Changing a nanobody against Cas2

The target is the CRISPR-associated endonuclease Cas2 from Betaproteobacteria.

Target sequence: MTTTRPRLTRWHIAYDIADPRRLRRVERALAAVGERVHNSLFVCELSAAELSALQTRLDERIDAGADVLRYTPLCRRDEARLRHLGRSASPDRADAWIV

Starting nanobody, numbered sequentially along the chain: QVQLVESGGGLVQAGGSLKVSCAASGRTSSIKNVAWFRQAPGKEREFVSGIFGRLMLVYADSVKGRFTISRDNTKNTVSLQMDSLKPEDTAVYYCAASENSDGIDLEPSYFDYWGQGTQVTVSS

The predicted pose of the binder on its target:
Amino acid sequence: MTTTRPRLTRWHIAYDIADPRRLRRVERALAAVGERVHNSLFVCELSAAELSALQTRLDERIDAGADVLRYTPLCRRDEARLRHLGRSASPDRADAWIV
Amino acid sequence: QVQLVESGGGLVQAGGSLKVSCAASGRTSSIKNVAWFRQAPGKEREFVSGIFGRLMLVYADSVKGRFTISRDNTKNTVSLQMDSLKPEDTAVYYCAASENSDGIDLEPSYFDYWGQGTQVTVSS
């Protein structure tokens, strides 16, 4: 049993995908691990290992010469982050992004 | 076994631009991740931007939209174009590299190799 739980970091993942088919594939991969909060922007709460796995999946779906992916960590901390009890609470909380 | 050398630092006025570069030599084929960190006087070293694996570009929130990281594999060089510079960007900028692919983490301890740093000073 590990004595340390994986730390989760909230990531903003922005994308600009030139081809509609690749766009759909990218958005499906992101939707599996996060939520869309704006056009071409997802929020995902990921451990380091989960982020690495996502990177691999996205790398398979984009054209490096035409597509752009940008990752921004929002709450880069050393402390462990506890999950909310039994809910799908948005990483950004809905009220934070309801304009 | 991997050496990193930064260059391109200097003095620039606020609102200006500067490009810093990191040249890698030695056993560079084993490098998976390259990142820029910076350290201002009296502050801890902080992550600025990085390229993880082939295509994952990461930017700290404080620099996104102003800084652009790029890589030239033919020259084994990673560069950071810094636009719209502010006095608070003043720091020593360090290039760091990692062979490790166990996960992606932005803490300095996850990077195996470090350059000596290049000073960037933004005057008001």
């Amino acid at each position: 049993m590990t004595t340390t739980r994986p730390r989760l970091t909230r990531w903003h993942i922005a994308y600009d995908i030139a081809d509609p088919r690749r766009l759909r594939r990218v958005e499906r991969a992101l939707a599996a691990v996060g939520e869309r909060v704006h056009n071409s922007l997802f929020v995902c709460e990921l451990s380091a290992a989960e982020l690495s796995a996502l990177q691999t999946r996205l790398d398979e779906r984009i054209d490096a010469g035409a597509d752009v992916l940008r990752y921004t960590p929002l709450c880069r901390r050393d402390e462990a982050r506890l999950r909310h009890l039994g809910r799908s609470a948005s990483p950004d909380r809905a009220d934070a992004w309801i304009v | 076994q991997v050496q990193l050398v930064e260059s391109g630092g200097g003095l620039v006025q606020a609102g200006g631009s500067l490009k810093v570069s990191c040249a890698a030599s030695g056993r560079t084929s084993s490098i998976k991740n390259v990142a820029w960190f910076r350290q201002a006087p009296g502050k801890e070293r902080e992550f600025v931007s990085g390229i993880f694996g082939r295509l994952m570009l990461v930017y700290a929130d404080s620099v996104k939209g102003r800084f652009t990281i790029s890589r030239d594999n033919t020259k084994n060089t990673v560069s950071l174009q810094m636009d719209s510079l502010k006095p608070e960007d003043t720091a020593v900028y360090y290039c760091a590299a990692s062979e490790n692919s166990d996960g992606i983490d932005l803490e300095p301890s996850y990077f195996d190799y470090w350059g000596q740093g290049t000073q960037v000073t933004v005057s008001s």

Everything said here about binding comes from computed structures and outcomes, not from measurements.

Problem: Rate G103S in the binder's CDR3: is it predicted to help, hurt or be neutral?

Solution: Neutral, or nearly so. G103 only grazes target A48 and S52, while serine rests against A48. The small side chain appears to fit without adding much, and the starting design remains the best so far.

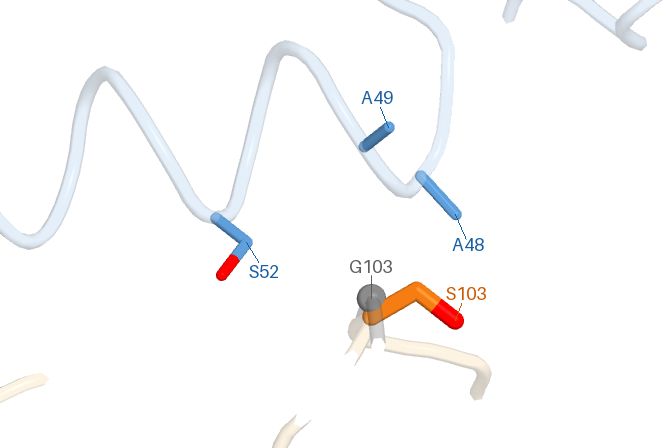
G103S near target A48, A49 and S52, with the old residue in gray, the new one in orange and target residues in blue. Here and below, any dashes link polar atoms that lie close in one sampled model; a bond that most other predictions lack is treated as absent in the text.

Problem: Is the mutant combining L55E in CDR2 and D105N in CDR3 a poorer predicted binder than the best design so far?

Solution: Yes, much poorer. Binder L55 lies against target I62 and A64, and binder D105 forms a salt bridge with target R76. The mutant cannot be placed reliably on the target. It brings a charge to a nonpolar patch and removes one from an ion pair, and either could be responsible.

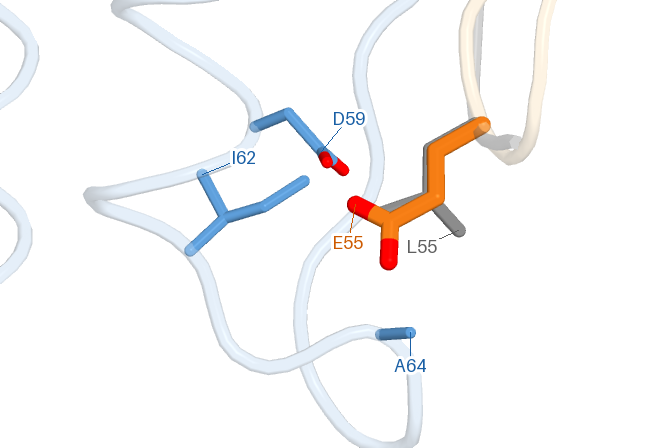
L55E overlaid on the earlier pose, beside target D59, I62 and A64.

Problem: Is G103Y expected to increase the binder's affinity for the target?

Solution: No, a decrease is expected. Glycine lightly touches target A48 and S52, and with tyrosine the binding position becomes uncertain. Since serine is tolerated, the likely difficulty is fitting a large ring beside the target's helix.

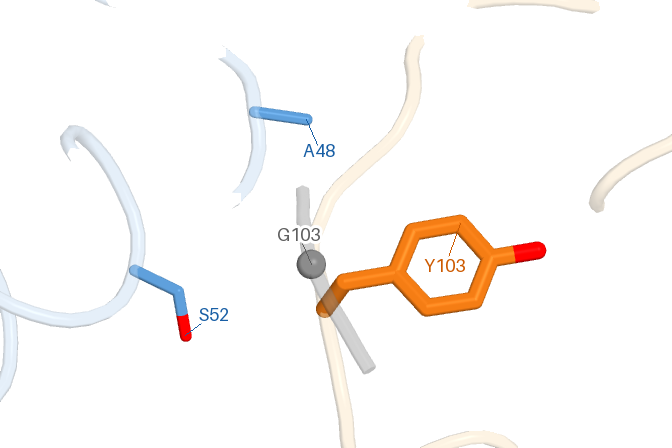
G103Y beside target A48 and S52.

Problem: Does the model say that I104W in CDR3 helps, hurts or is neutral?

Solution: It hurts badly. Binder I104 makes a hydrophobic contact with L51 in the target's helix, whereas the tryptophan mutant has no dependable pose. Tryptophan is also hydrophobic, but probably too bulky for this space.

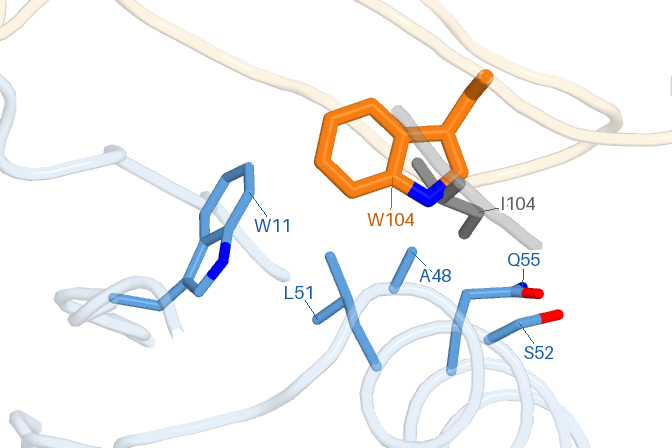
I104W among target W11, A48, L51, S52 and Q55.

Problem: Is the CDR3 mutant E107P predicted to bind more poorly than the best design so far?

Solution: Yes, far more poorly. Binder E107 forms a salt bridge with target R76, and with proline no clear binding arrangement emerges. Proline removes the charge and constrains the loop's backbone, and both effects may matter.

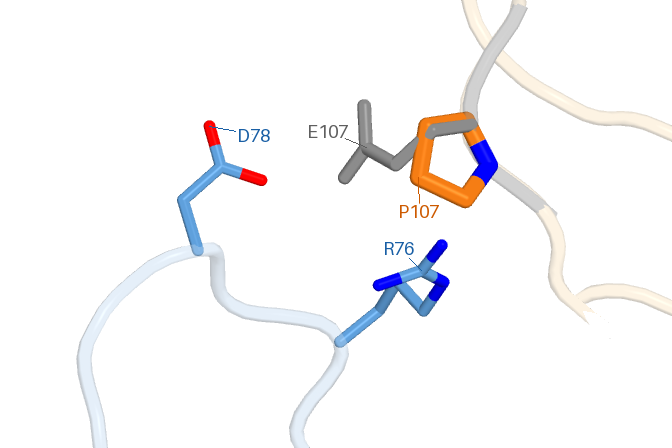
E107P overlaid on the earlier pose, near target R76 and D78.

Problem: Should L106N in CDR3 raise the predicted affinity?

Solution: No, a large decrease is expected. Binder L106 sits against target P73, while the mutant's placement is unresolved. A polar amide is plausibly a poor substitute for leucine against the nonpolar proline ring.

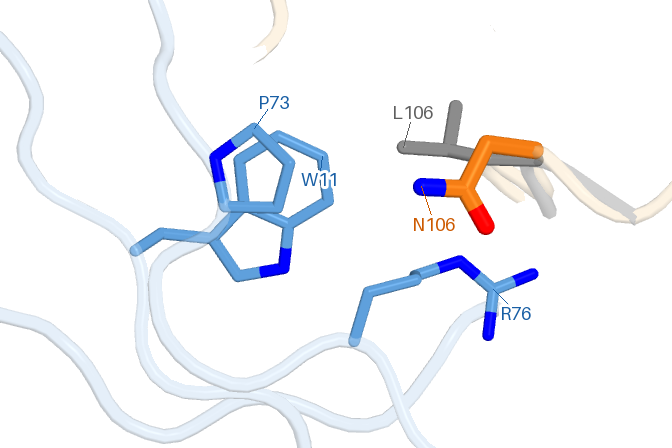
L106N overlaid on the earlier pose, near target W11, P73 and R76.

Problem: Rate the predicted effect of L57D in CDR2: helpful, harmful or neutral?

Solution: Very harmful. Binder L57 hydrogen-bonds backbone to backbone with Y71 in a target strand, and the aspartate mutant yields no trustworthy complex. Aspartate has the same backbone atoms but tends to disfavor an extended strand, which may upset the pairing.

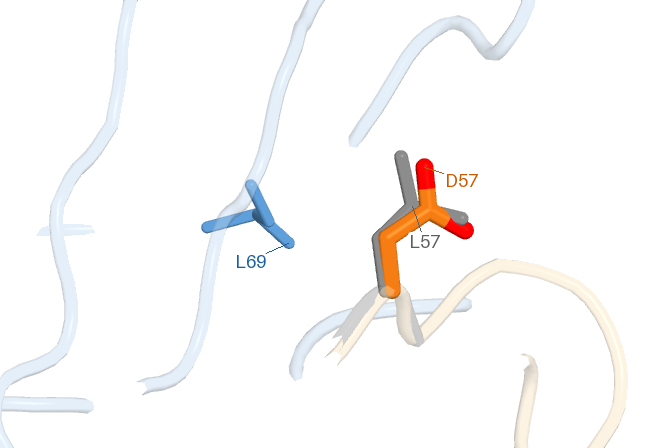
L57D overlaid on the earlier pose, beside target L69.

Problem: Does V58T in CDR2 make a poorer predicted binder than the best design so far?

Solution: Yes, a much poorer one. Binder V58 nestles against the aromatic rings of target W11 and Y71, and with threonine the pose is in doubt. Threonine has nearly the same shape but swaps a methyl for a hydroxyl, suggesting that this spot needs a nonpolar side chain.

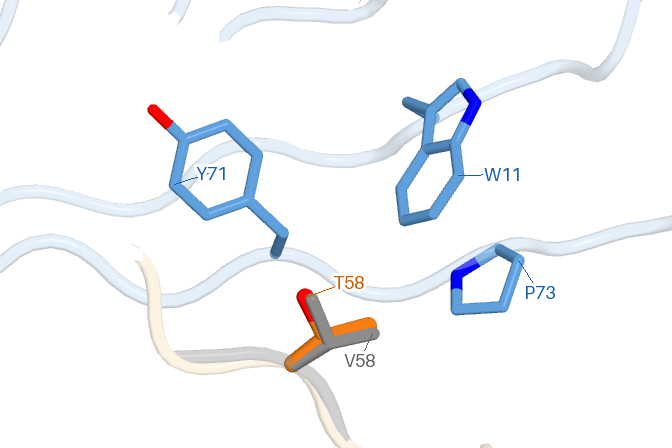
V58T overlaid on the earlier pose, near target W11, Y71 and P73.

Problem: Is L57I expected to strengthen binding?

Solution: No, it is expected to weaken it sharply. Leucine makes the backbone bond to target Y71, but the isoleucine mutant cannot be positioned with confidence. The two residues are equally large and similarly hydrophobic, so branching next to the backbone may be the difficulty. The contacts do not settle this.

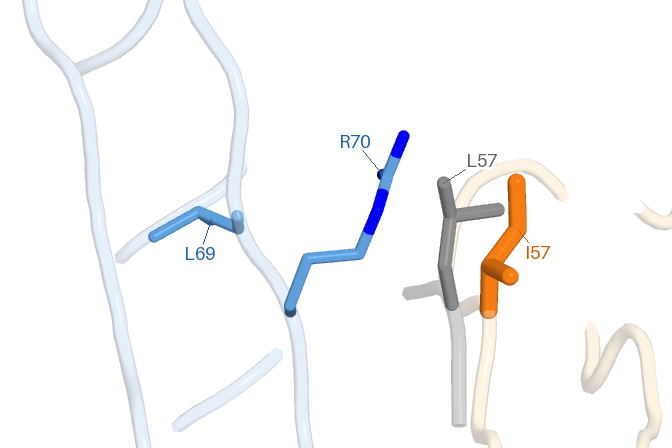
L57I beside target L69 and R70.

Problem: Is L57V predicted to help, hurt or make no difference?

Solution: It hurts greatly. Again the leucine design's pairing with target Y71 gives way to an uncertain pose. Valine, like isoleucine, branches at its first side-chain carbon. Both usually suit strands, so strand preference alone cannot explain this position.

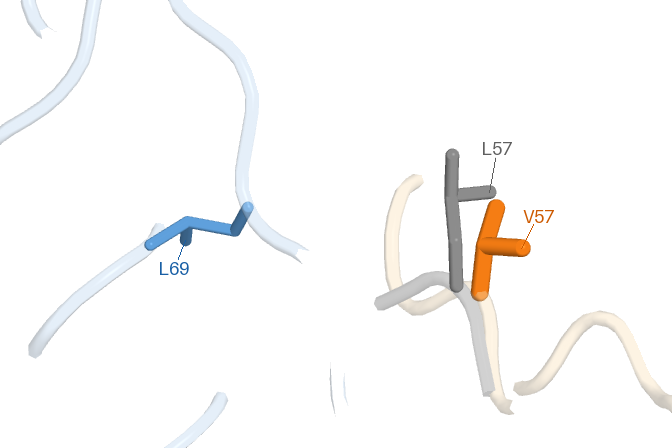
L57V beside target L69.

Problem: Is the CDR2 mutant F52S modelled as a poorer binder than the best design so far?

Solution: Yes, far poorer. Binder F52 hydrogen-bonds through its backbone to target Q55, and the serine mutant finds no convincing position. Serine could make the same bond, so the contact does not explain the loss. Perhaps the ring supports the loop's shape.

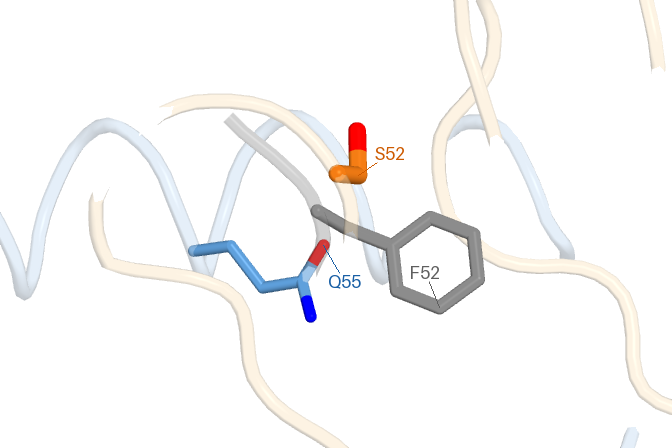
F52S beside target Q55.

Problem: Is an increase in affinity expected from F52L?

Solution: No, a steep decrease is expected. The phenylalanine design has its backbone bond to target Q55, while the leucine version has no reliable pose. Together with the serine result, this suggests that hydrophobicity is not enough and the ring's size or flat shape matters.

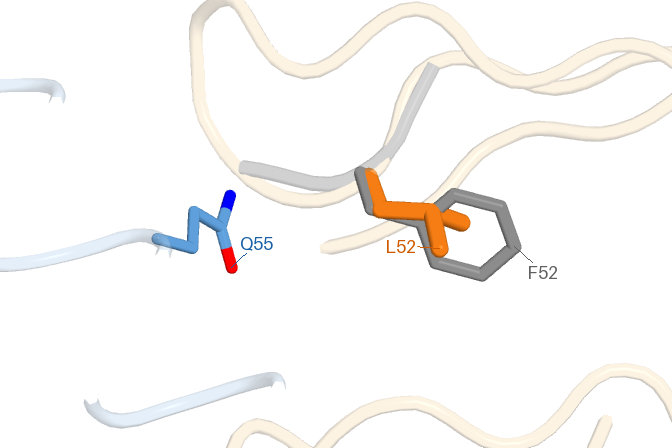
F52L overlaid on the earlier pose, beside target Q55.

Problem: Rate R54K in CDR2: does it help, hurt or leave predicted binding unchanged?

Solution: It is about neutral. Binder R54 forms a salt bridge with target D59, whereas lysine only brushes that residue, and the binder shifts on the target. This salt bridge seems dispensable, at least with a positive residue retained. The starting design is still the best so far.

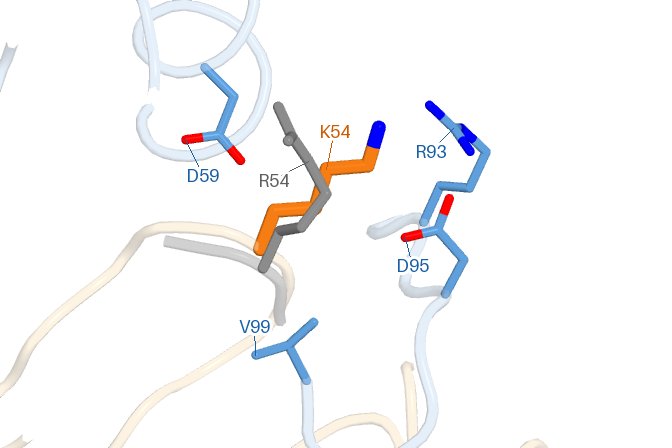
R54K shown with target D59, R93, D95 and V99.

Problem: Is the mutant with Y59R in CDR2 and E107P in CDR3 a poorer predicted binder than the best design so far?

Solution: Yes, by a wide margin. Binder Y59 leans on target R70 and pairs its backbone with target Y71, while binder E107 forms a salt bridge with target R76. The mutant's binding position is unclear. Arginine could repel target R70, but E107P is already very damaging alone, so the effect of Y59R is unknown.

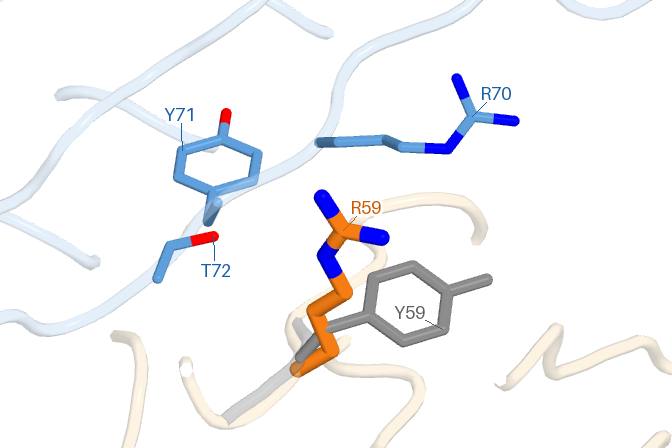
Y59R overlaid on the earlier pose, near target R70, Y71 and T72.

Problem: Is L55A in CDR2 expected to increase affinity?

Solution: Yes, an increase is expected. Leucine presses against target I62 and A64, while alanine makes only glancing contact with those two and with target D59 and L69. Lighter contact does not itself explain a gain, but a smaller nonpolar residue may let the loop settle more comfortably. L55A is carried forward in the best design so far.

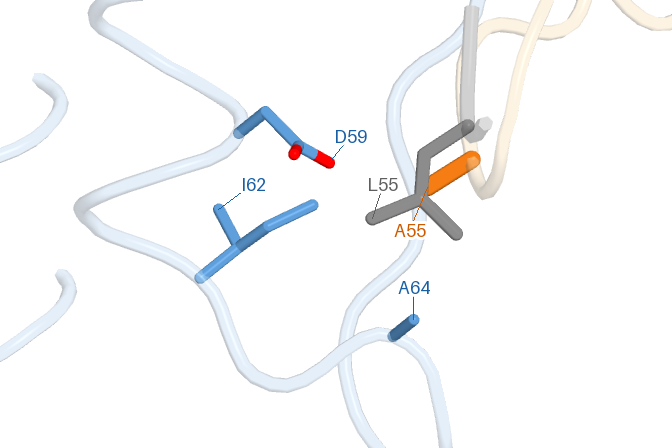
L55A near target D59, I62 and A64.

Problem: Rate L57E in CDR2 together with I104V in CDR3: are they predicted to help, hurt or be neutral?

Solution: They help. Binder E57 keeps leucine's backbone bond to target Y71 and adds another to target L69. It also lies along target R70 and forms a salt bridge with it. Binder V104 keeps the contacts isoleucine makes in the L55A design, touching target L51 and Q55 and bonding through its backbone to target S52.

Glutamate reaches farther than aspartate and lacks the early branch of isoleucine and valine, which may explain the contrast at position 57, although those mutants also lack L55A. The new contacts are suggestive, but neither change is tested alone, so neither can take the credit. Both join L55A in the best design so far.

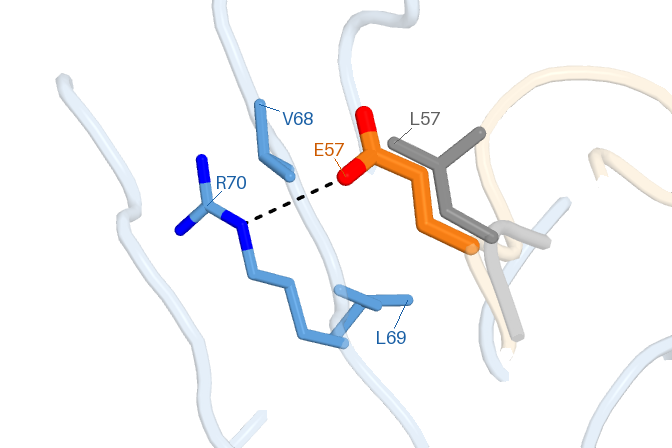
L57E beside target V68, L69 and R70.

Problem: Does adding R54K to the best design so far now give a poorer predicted binder?

Solution: No, a better one. Here binder R54 hydrogen-bonds to the backbone of target D59 and rests on target D59 and A64. Lysine keeps only the packing against D59, so the contacts do not account for the gain. The same change is neutral in the starting design, suggesting that its value depends on the other changes. It is kept.

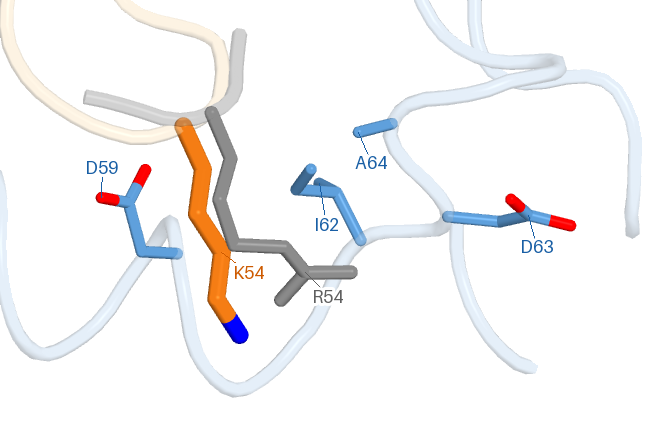
R54K near target D59, I62, D63 and A64.

The best design overall carries R54K, L55A, L57E and I104V. It is predicted to bind far better than the starting design, and its interface is modelled with confidence.

Final sequence: QVQLVESGGGLVQAGGSLKVSCAASGRTSSIKNVAWFRQAPGKEREFVSGIFGKAMEVYADSVKGRFTISRDNTKNTVSLQMDSLKPEDTAVYYCAASENSDGVDLEPSYFDYWGQGTQVTVSS

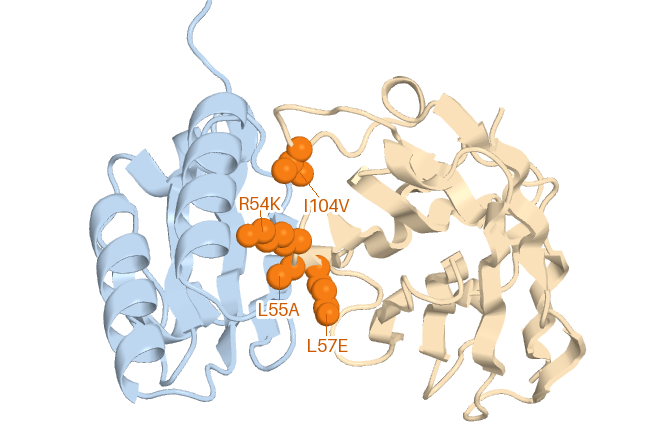
The final complex, with the target in pale blue, the binder in pale orange and the side chains that differ from the start as orange spheres.

The predictions favor a binder whose CDR2 pairs with the target's strand, with binder E57 and Y59 bonding to the backbone at target L69 and Y71 and the glutamate meeting target R70. Nonpolar binder M56 and V58 between them cover target W11, L51, Q55 and Y71. Binder position 52 does best with phenylalanine, 54 with lysine in the final setting, and 55 with a small alanine beside target I62. In CDR3, a compact hydrophobic residue at 104 suits target L51. The framework adds D61 against target T72 and L74, and K64 bonding to target H12, though neither is varied.

The predictions disfavor large rings at binder positions 103 and 104, serine or leucine at 52, and aspartate, isoleucine or valine at 57. They also argue against threonine at 58, asparagine at 106 and proline at 107, although the last two positions are not among the final design's main contacts.